# Side-chain replacements in a minibinder against a PDZ domain-containing protein

The binder covers a surface of β-strands and adjoining loops on its target, a PDZ domain-containing protein. The target sequence shown may represent a single domain, and the binder is a helical miniprotein of 68 residues. All structures and outcomes described here are computed predictions that have not been verified by measurement.

Target sequence: PCPRLCHLRKLPNFTGYGFNLHAEKGKTGHYIGKVDIGSPAEFAGVKDGDRIVEVNGVNLCERTNKQVVERIKSDPNETIFLVVDPETD

Starting binder sequence: NNQAKLNARFSEKELRSLIRQFEQMIAELEAGAEGRSKKTTKRLLRNGRTRLRIAKKQLKKVIKAKSQ

Co-folded model of the target and the binder:
């Protein structure tokens, strides 16, 4: 297991954090779908397929996608993910 | 709340890894900004220090449980 703390920080010339939040039927939790090259997410070490366990220290278990997005946006300039590789979660 | 229960899932090794990661983030913030204002740096440090404290408390609990 390899939990990773990823600190996403907005960049002056990049809109948003550069990832898709994904929740697929038949899978548990919230996942990163794709990470844009040159993005805050890429710089923070977020990888395609990572499972997001916590946002800003708050566990995402049983939360809706909307609730997760709301937590990500709670600070306009930063968000901190705790992620795990999908094979090791 | 459920936060405390879920944080207890991490092993000693995982918690030590997380503590190192928090400490590295704090050290980078303390060394100086990559274009961040003093206000932004202060906010990030507060958040990081809080998370480090939580991880250290959890590590103590895991170590104590192993010695029982």
């Amino acid at each position: 297991p390899c939990p990773r703390l990823c600190h996403l920080r907005k960049l002056p010339n990049f809109t948003g954090y550069g990832f898709n939040l994904h929740a697929e039927k038949g899978k548990t939790g919230h996942y990163i779908g794709k990470v844009d090259i040159g993005s805050p997410a890429e710089f923070a070490g977020v990888k395609d397929g990572d499972r997001i366990v916590e946002v800003n220290g708050v566990n995402l278990c049983e939360r809706t996608n909307k609730q997760v997005v709301e937590r990500i946006k709670s600070d306009p300039n930063e968000t901190i993910f705790l992620v795990v590789d999908p094979e090791t979660d | 709340n459920n936060q405390a229960k879920l944080n207890a899932r991490f092993s000693e090794k995982e918690l030590r890894s997380l503590i190192r990661q928090f400490e590295q983030m704090i050290a980078e913030l303390e060394a100086g900004a990559e274009g961040r204002s003093k206000k932004t740096t202060k906010r990030l440090l507060r958040n990081g220090r809080t998370r480090l404290r939580i991880a250290k408390k959890q590590l103590k609990k895991v170590i104590k449980a192993k010695s029982q």

Each mutant is compared with the incumbent, the best design up to that point. Replacements are always in the binder, and target residues are identified as such. The starting design has no reliably modelled position on the target.

## 1. Met25Ile

Met25Ile, when placed in the starting design, favorably shifts predicted binding. The binder now adopts a defined position, with Ile25 of helix 2 resting against target Leu5 and Ile80. A compact, branched side chain plausibly suits these hydrophobic strand residues while the rest of the interface is poorly anchored. This mutant becomes the incumbent.

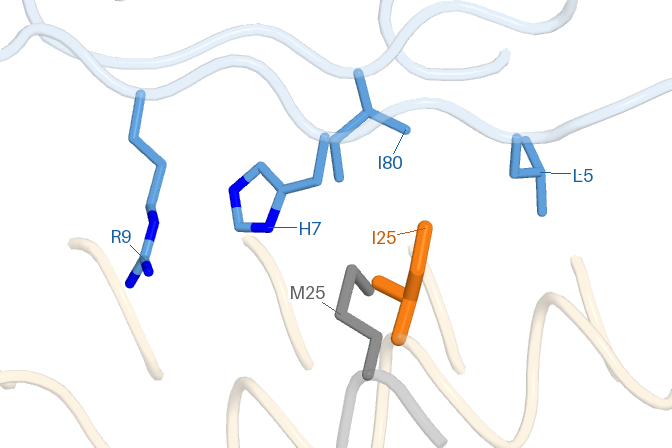
Met25Ile is shown with the old side chain in gray, the new one in orange, and target Leu5, His7, Arg9 and Ile80 in blue. These views use one predicted model apiece and draw its polar contacts as dashes; the text goes by what most predictions agree on, which may be fewer bonds.

## 2. Arg51Asn

What Arg51Asn produces is weaker predicted binding. Arg51, in helix 3, forms a salt bridge with target Glu54, and with the shorter, neutral asparagine the binder cannot be placed reliably. This incumbent appears to depend on the charge pair, and arginine stays.

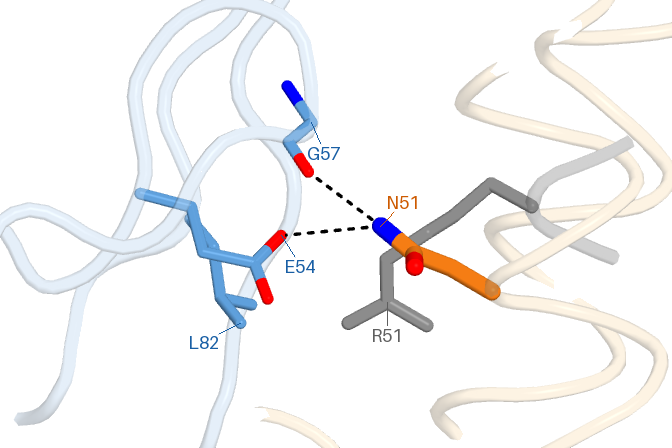
Arg51Asn is shown with target Glu54, Gly57 and Leu82.

## 3. Leu29His

With Leu29His, predicted affinity is greatly diminished versus the incumbent. Leu29 of helix 2 only grazes target His7, yet histidine leaves the complex without a settled arrangement. So slight a contact does not explain the loss; leucine may instead support the binder's own fold.

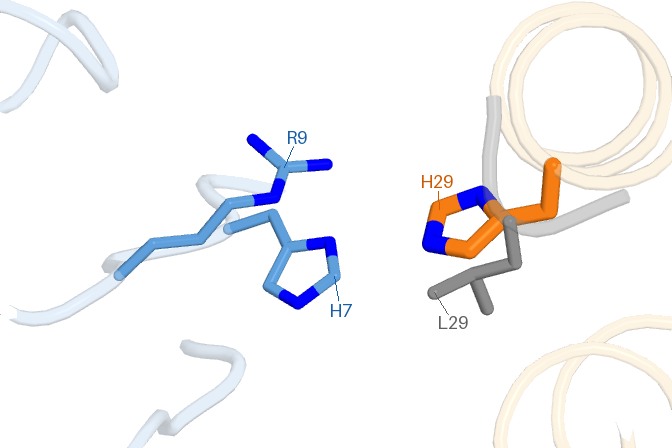
Leu29His is shown with target His7 and Arg9.

## 4. Leu29Lys

Leu29Lys, placed in the incumbent, shifts predicted binding sharply for the worse. The marginal contact with target His7 again gives way to an uncertain placement. Lysine is generally comfortable in helices, so its failure alongside histidine suggests that position 29 needs hydrophobic character. Leucine is kept.

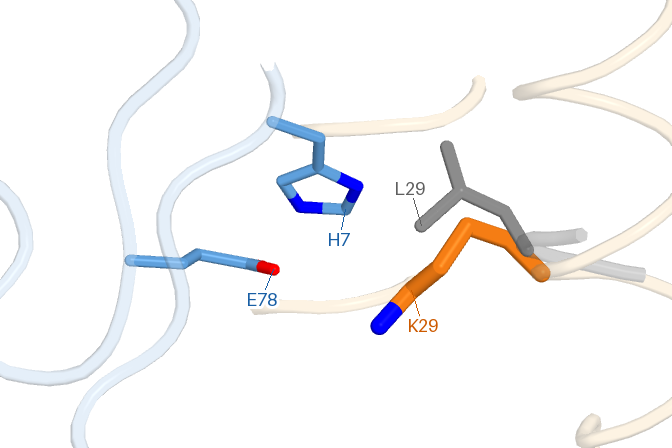
Leu29Lys is shown with target His7 and Glu78.

## 5. Arg51Tyr

Arg51Tyr produces much weaker modelled binding. Tyrosine cannot reproduce the salt bridge to target Glu54, and no dependable binding geometry emerges. The penalty exceeds that of asparagine, perhaps because a rigid ring fits poorly here in addition to lacking the charge.

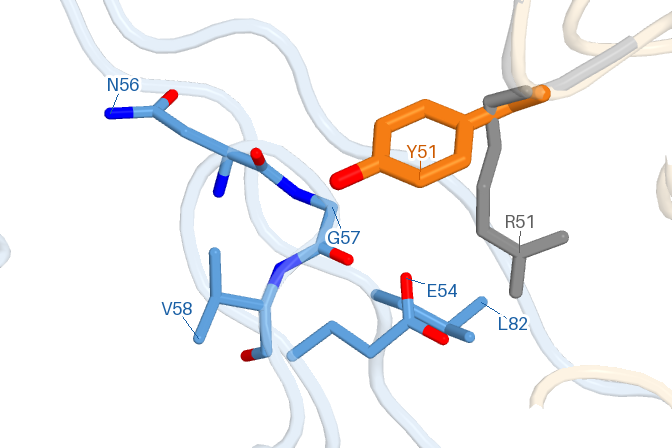
Arg51Tyr is laid onto the earlier design's pose, with target Glu54, Asn56, Gly57, Val58 and Leu82.

## 6. Phe10Tyr

With Phe10Tyr, predicted affinity stays near that of the incumbent. Either ring, projecting from the loop after helix 1, lies against target Pro3, so the hydroxyl appears to add little. Binder Leu44 gains a contact with target Asn56 without evident benefit, and Phe10 remains.

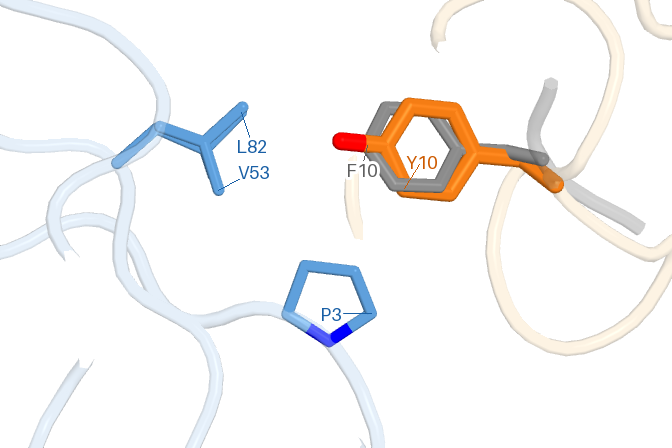
Phe10Tyr is shown with target Pro3, Val53 and Leu82.

## 7. Gln21Phe

Introducing Gln21Phe causes a large unfavorable shift in predicted binding. Gln21 of helix 2 hydrogen-bonds to the backbone of target Pro3 and Leu5 while lying against target Arg4 and Leu5. Phenylalanine cannot make these bonds, and the binder loses its defined position. The glutamine amide probably holds the helix in register with the target strand.

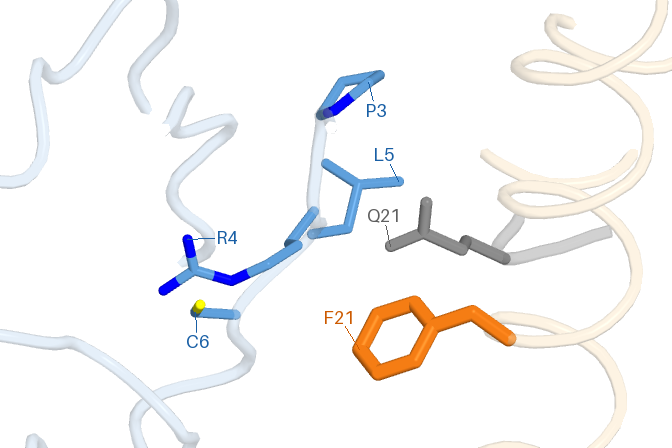
Gln21Phe is shown with target Pro3, Arg4, Leu5 and Cys6.

## 8. Gly48Phe

What Gly48Phe produces is much tighter predicted binding. Gly48 of helix 3 makes no persistent contact, whereas phenylalanine covers target Asn56, Gly57 and Ile80. The ring probably fills vacant space between the target's loop and strand, and replacing glycine may also steady the helix.

Elsewhere, binder Ile25 reaches target His7, binder Glu28 forms a salt bridge with target Arg9, and binder Thr40 hydrogen-bonds to target Asp75. Binder Arg36 leaves the like charge of target Arg9, and both it and binder Leu44 cease packing against target Glu78. This mutant becomes the incumbent.

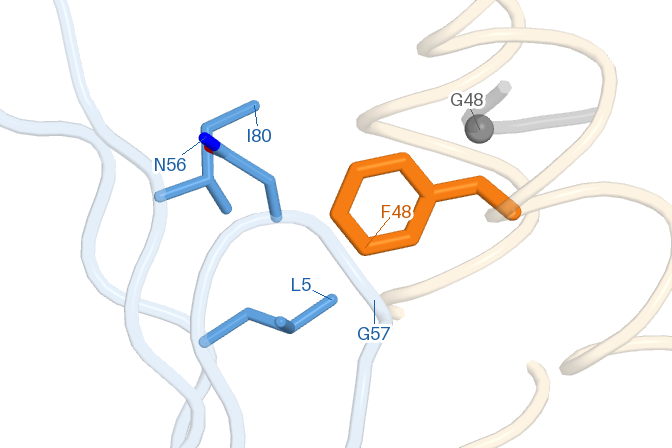
Gly48Phe is shown with target Leu5, Asn56, Gly57 and Ile80.

## 9. Phe22Tyr + Ile25Met + Arg51Asn

With Phe22Tyr + Ile25Met + Arg51Asn, predicted affinity improves over the incumbent. In helix 2, Tyr22 keeps the ring contact with target Leu5 and adds a hydrogen bond to target Glu54, while Met25 retains target His7 and Ile80 but releases Leu5. Asn51 exchanges arginine's salt bridge and packing for hydrogen bonds to target Glu54 and the backbone of target Gly57.

Binder Gln3 and Asn47 gain contacts with target Asn59 and Gly57, respectively. Binder Ser17 leaves target Cys2, and binder Thr40 and Arg43 lose their bonds to target Asp75.

No single replacement can be credited. Arg51Asn, unfavorable alone in mutant 2, may be acceptable once Phe48 anchors helix 3 and Tyr22 also engages target Glu54. All three replacements are carried forward.

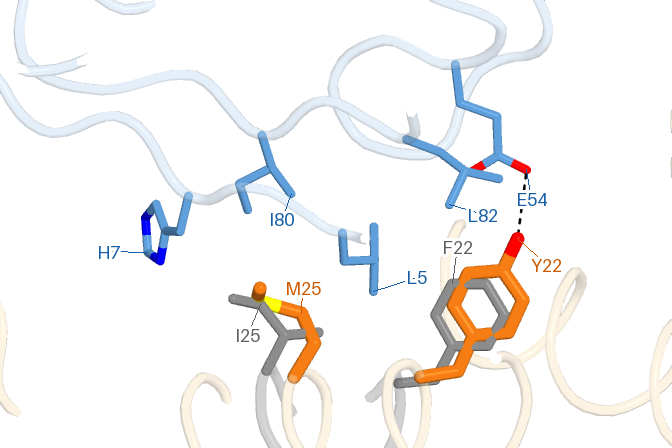
Ile25Met and Phe22Tyr are shown with target Leu5, His7, Glu54, Ile80 and Leu82.

## 10. Met25Val

Met25Val, when placed in the incumbent, leaves predicted binding about where it was. Valine touches target Leu5 in place of target His7 and Ile80, apparently an even trade. The advantage of a branched residue in mutant 1 may therefore depend on the surrounding interface or on isoleucine's greater size. Met25 stays.

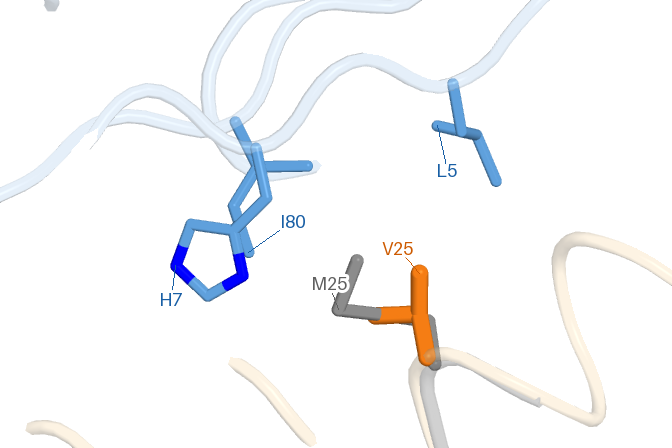
Met25Val is shown with target Leu5, His7 and Ile80.

## 11. Glu28Pro

Glu28Pro produces essentially unaltered predicted binding. In this incumbent, Glu28 of helix 2 only brushes target His7 and Arg9. Proline makes no lasting contact, and binder Met25 loses target His7. Proline usually disturbs helices, but may be tolerated at this peripheral site. It is not adopted.

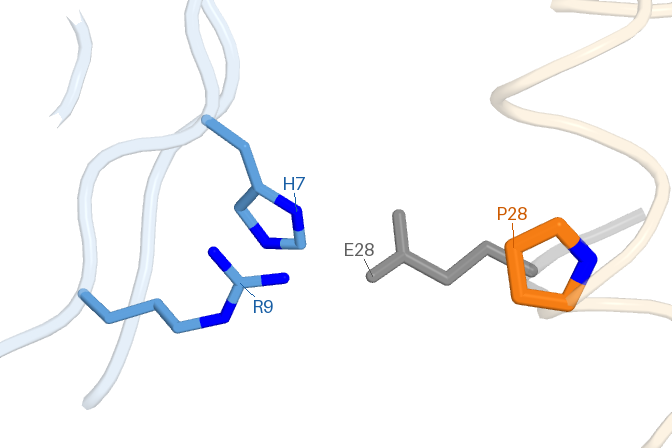
Glu28Pro is shown with target His7 and Arg9.

## 12. Glu14Gln

With Glu14Gln, the incumbent's computed affinity is roughly retained. Glu14 of helix 2 rests on target Pro3; glutamine keeps that contact, reaches target Cys2 and hydrogen-bonds to the backbone of target Pro1. Binder Arg9 also gains a salt bridge with target Asp89, and binder Ser17 meets target Cys2. These additions involve the target's chain ends, whose likely mobility may limit their value. Glu14 is kept.

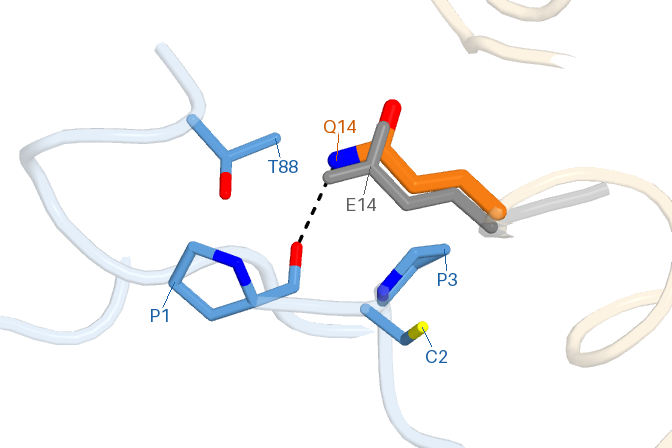
Glu14Gln is shown with target Pro1, Cys2, Pro3 and Thr88.

## 13. Asn2Met + Tyr22Pro + Met25Tyr

Asn2Met + Tyr22Pro + Met25Tyr shifts predicted binding very unfavorably. Met2 in helix 1 still touches target Cys61, and Tyr25 still meets target His7 and Ile80. Pro22, however, scarcely reaches target Leu5 and loses the hydrogen bond to target Glu54. Proline within helix 2 is the likeliest cause, although the combination does not isolate it. None of these replacements is kept.

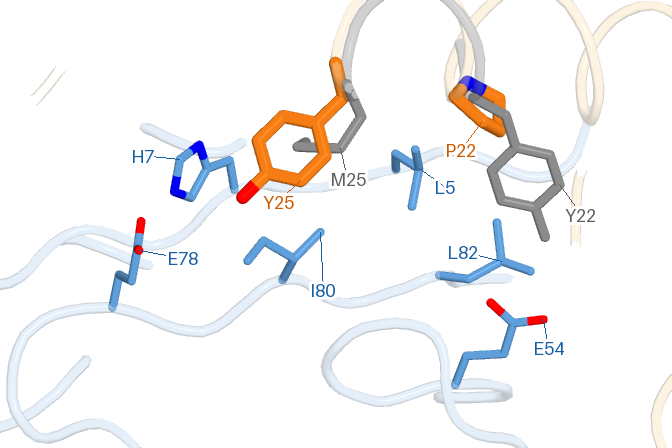
Met25Tyr and Tyr22Pro are shown with target Leu5, His7, Glu54, Glu78, Ile80 and Leu82.

## 14. Phe10Ile

What Phe10Ile produces is weaker expected binding. Phe10 spans target Pro3 and Val84, whereas isoleucine reaches only Pro3. Binder Gln3 loses its hydrogen bonds to target Glu54 and Asn59, and binder Leu6 leaves target Val53, although binder Asn2 picks up target Asn59. Given the earlier tolerance of tyrosine, an aromatic ring here probably helps to position helix 1.

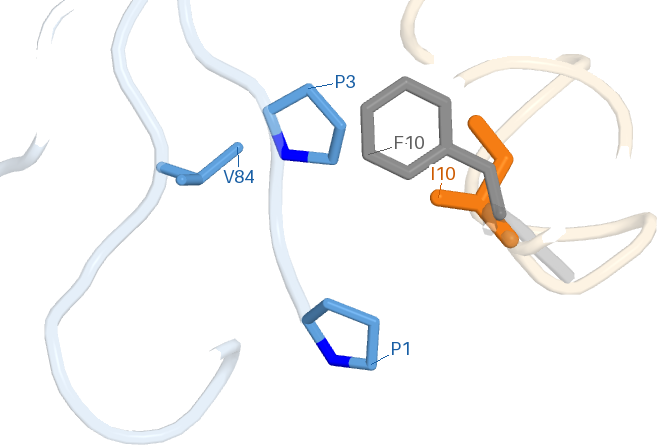
Phe10Ile is shown with target Pro1, Pro3 and Val84.

## 15. Gln3Arg

With Gln3Arg, predicted affinity falls below that of the incumbent. Gln3 of helix 1 hydrogen-bonds to target Glu54 and Asn59, while arginine offers only a salt bridge to Glu54. An amide linking both partners appears to suit this site better than a longer, charged side chain.

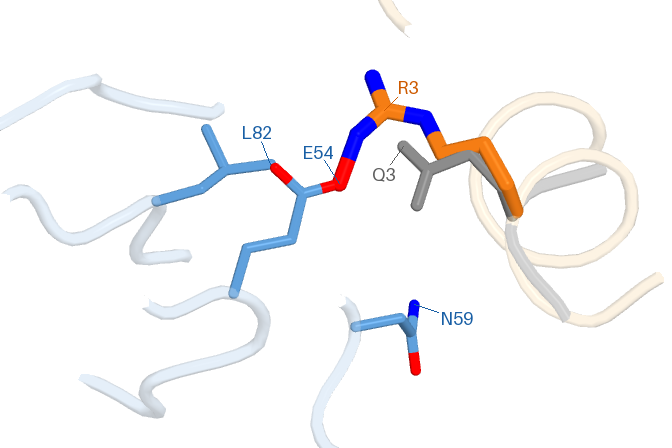
Gln3Arg is shown with target Glu54, Asn59 and Leu82.

## 16. Asn47Arg

Placing Asn47Arg in the incumbent leaves modelled binding largely unchanged. At this helix 3 position, both residues hydrogen-bond to the backbone of target Asn56 and touch target Gly57. Arginine adds a contact with target Val58 but approaches the positive charge of target Arg71, and binder Phe48 loses target Asn56. Gains and costs may cancel, and Asn47 remains.

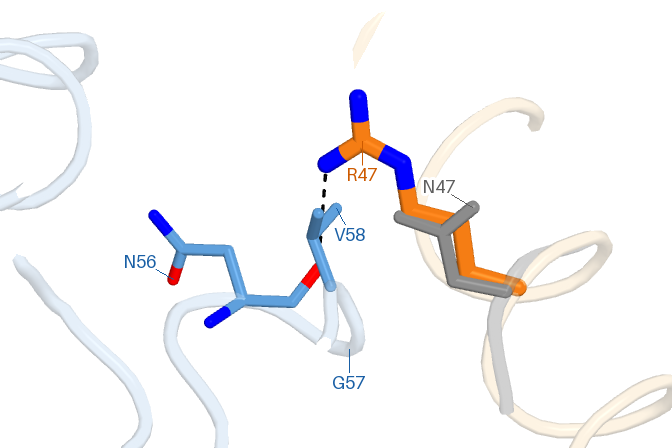
Asn47Arg is shown with target Asn56, Gly57 and Val58.

## 17. Arg9Trp

Arg9Trp produces no appreciable change in predicted binding. Binder Arg9, in helix 1, makes only glancing contact with target Glu87, and tryptophan instead leans on the target's Arg51. This position at the rim seems to contribute little with either residue, and the incumbent stands.

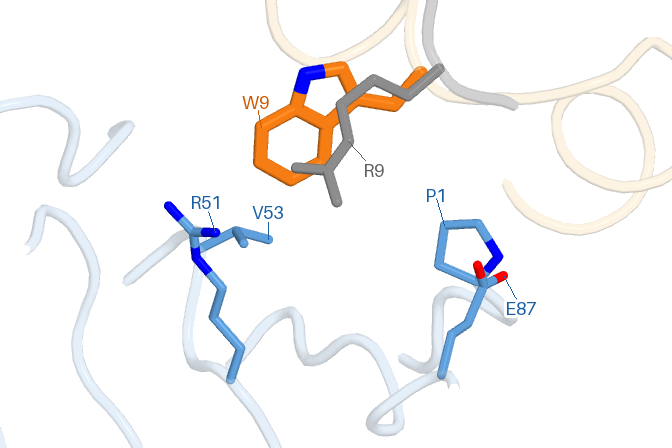
Arg9Trp is shown with target Pro1, Arg51, Val53 and Glu87.

## 18. Leu6Met

With Leu6Met, expected affinity is about that of the incumbent. Leu6 of helix 1 contacts target Val53, and methionine extends this to target Leu82. Binder Gln3 meanwhile loses its hydrogen bond to target Asn59, possibly offsetting the extra packing. Leu6 is retained.

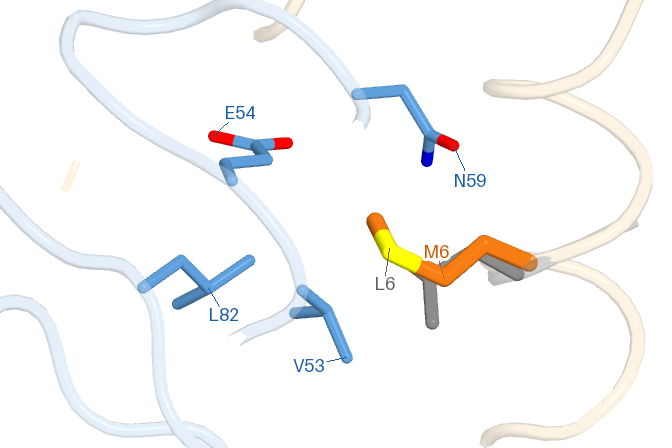
Leu6Met is shown with target Val53, Glu54, Asn59 and Leu82.

## Final design and target preferences

The best design overall is mutant 9, which differs from the start by Phe22Tyr + Gly48Phe + Arg51Asn. Its predicted binding is far better than that of the start, and its interface is modelled with confidence.

Final binder sequence: NNQAKLNARFSEKELRSLIRQYEQMIAELEAGAEGRSKKTTKRLLRNFRTNLRIAKKQLKKVIKAKSQ

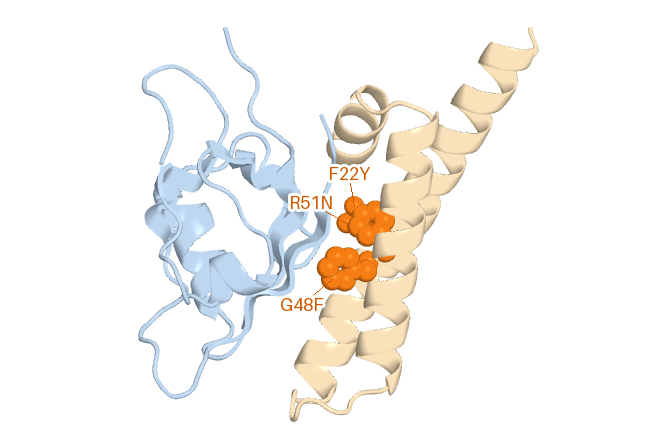
The final complex is shown with the target in pale blue, the binder in pale orange and the side chains that differ from the start as orange spheres.

The predictions favor hydrophobic cover over target Leu5 and Ile80. Phenylalanine at binder position 48 gives the largest single gain, accompanied by an aromatic ring at 22 and a nonpolar residue such as methionine, isoleucine or valine at 25. Near target Pro3, they favor an aromatic residue at binder position 10, with binder Leu18 also lying against that proline.

Around these contacts, the preferred polar groups are hydrogen-bond partners: binder Gln21 for the target's strand backbone, and binder Gln3, Tyr22 and Asn51 for target Glu54. Asparagine at 51 is supported only in the final combination, and arginine is preferred in the earlier, sparser interface.

In the binder, the predictions disfavor aromatic rings at 21 or 51, polar or charged residues at 29, isoleucine at 10, arginine at 3 and, probably, proline at 22. The extra contacts obtained at positions 6, 9, 14 and 47 bring no clear predicted gain.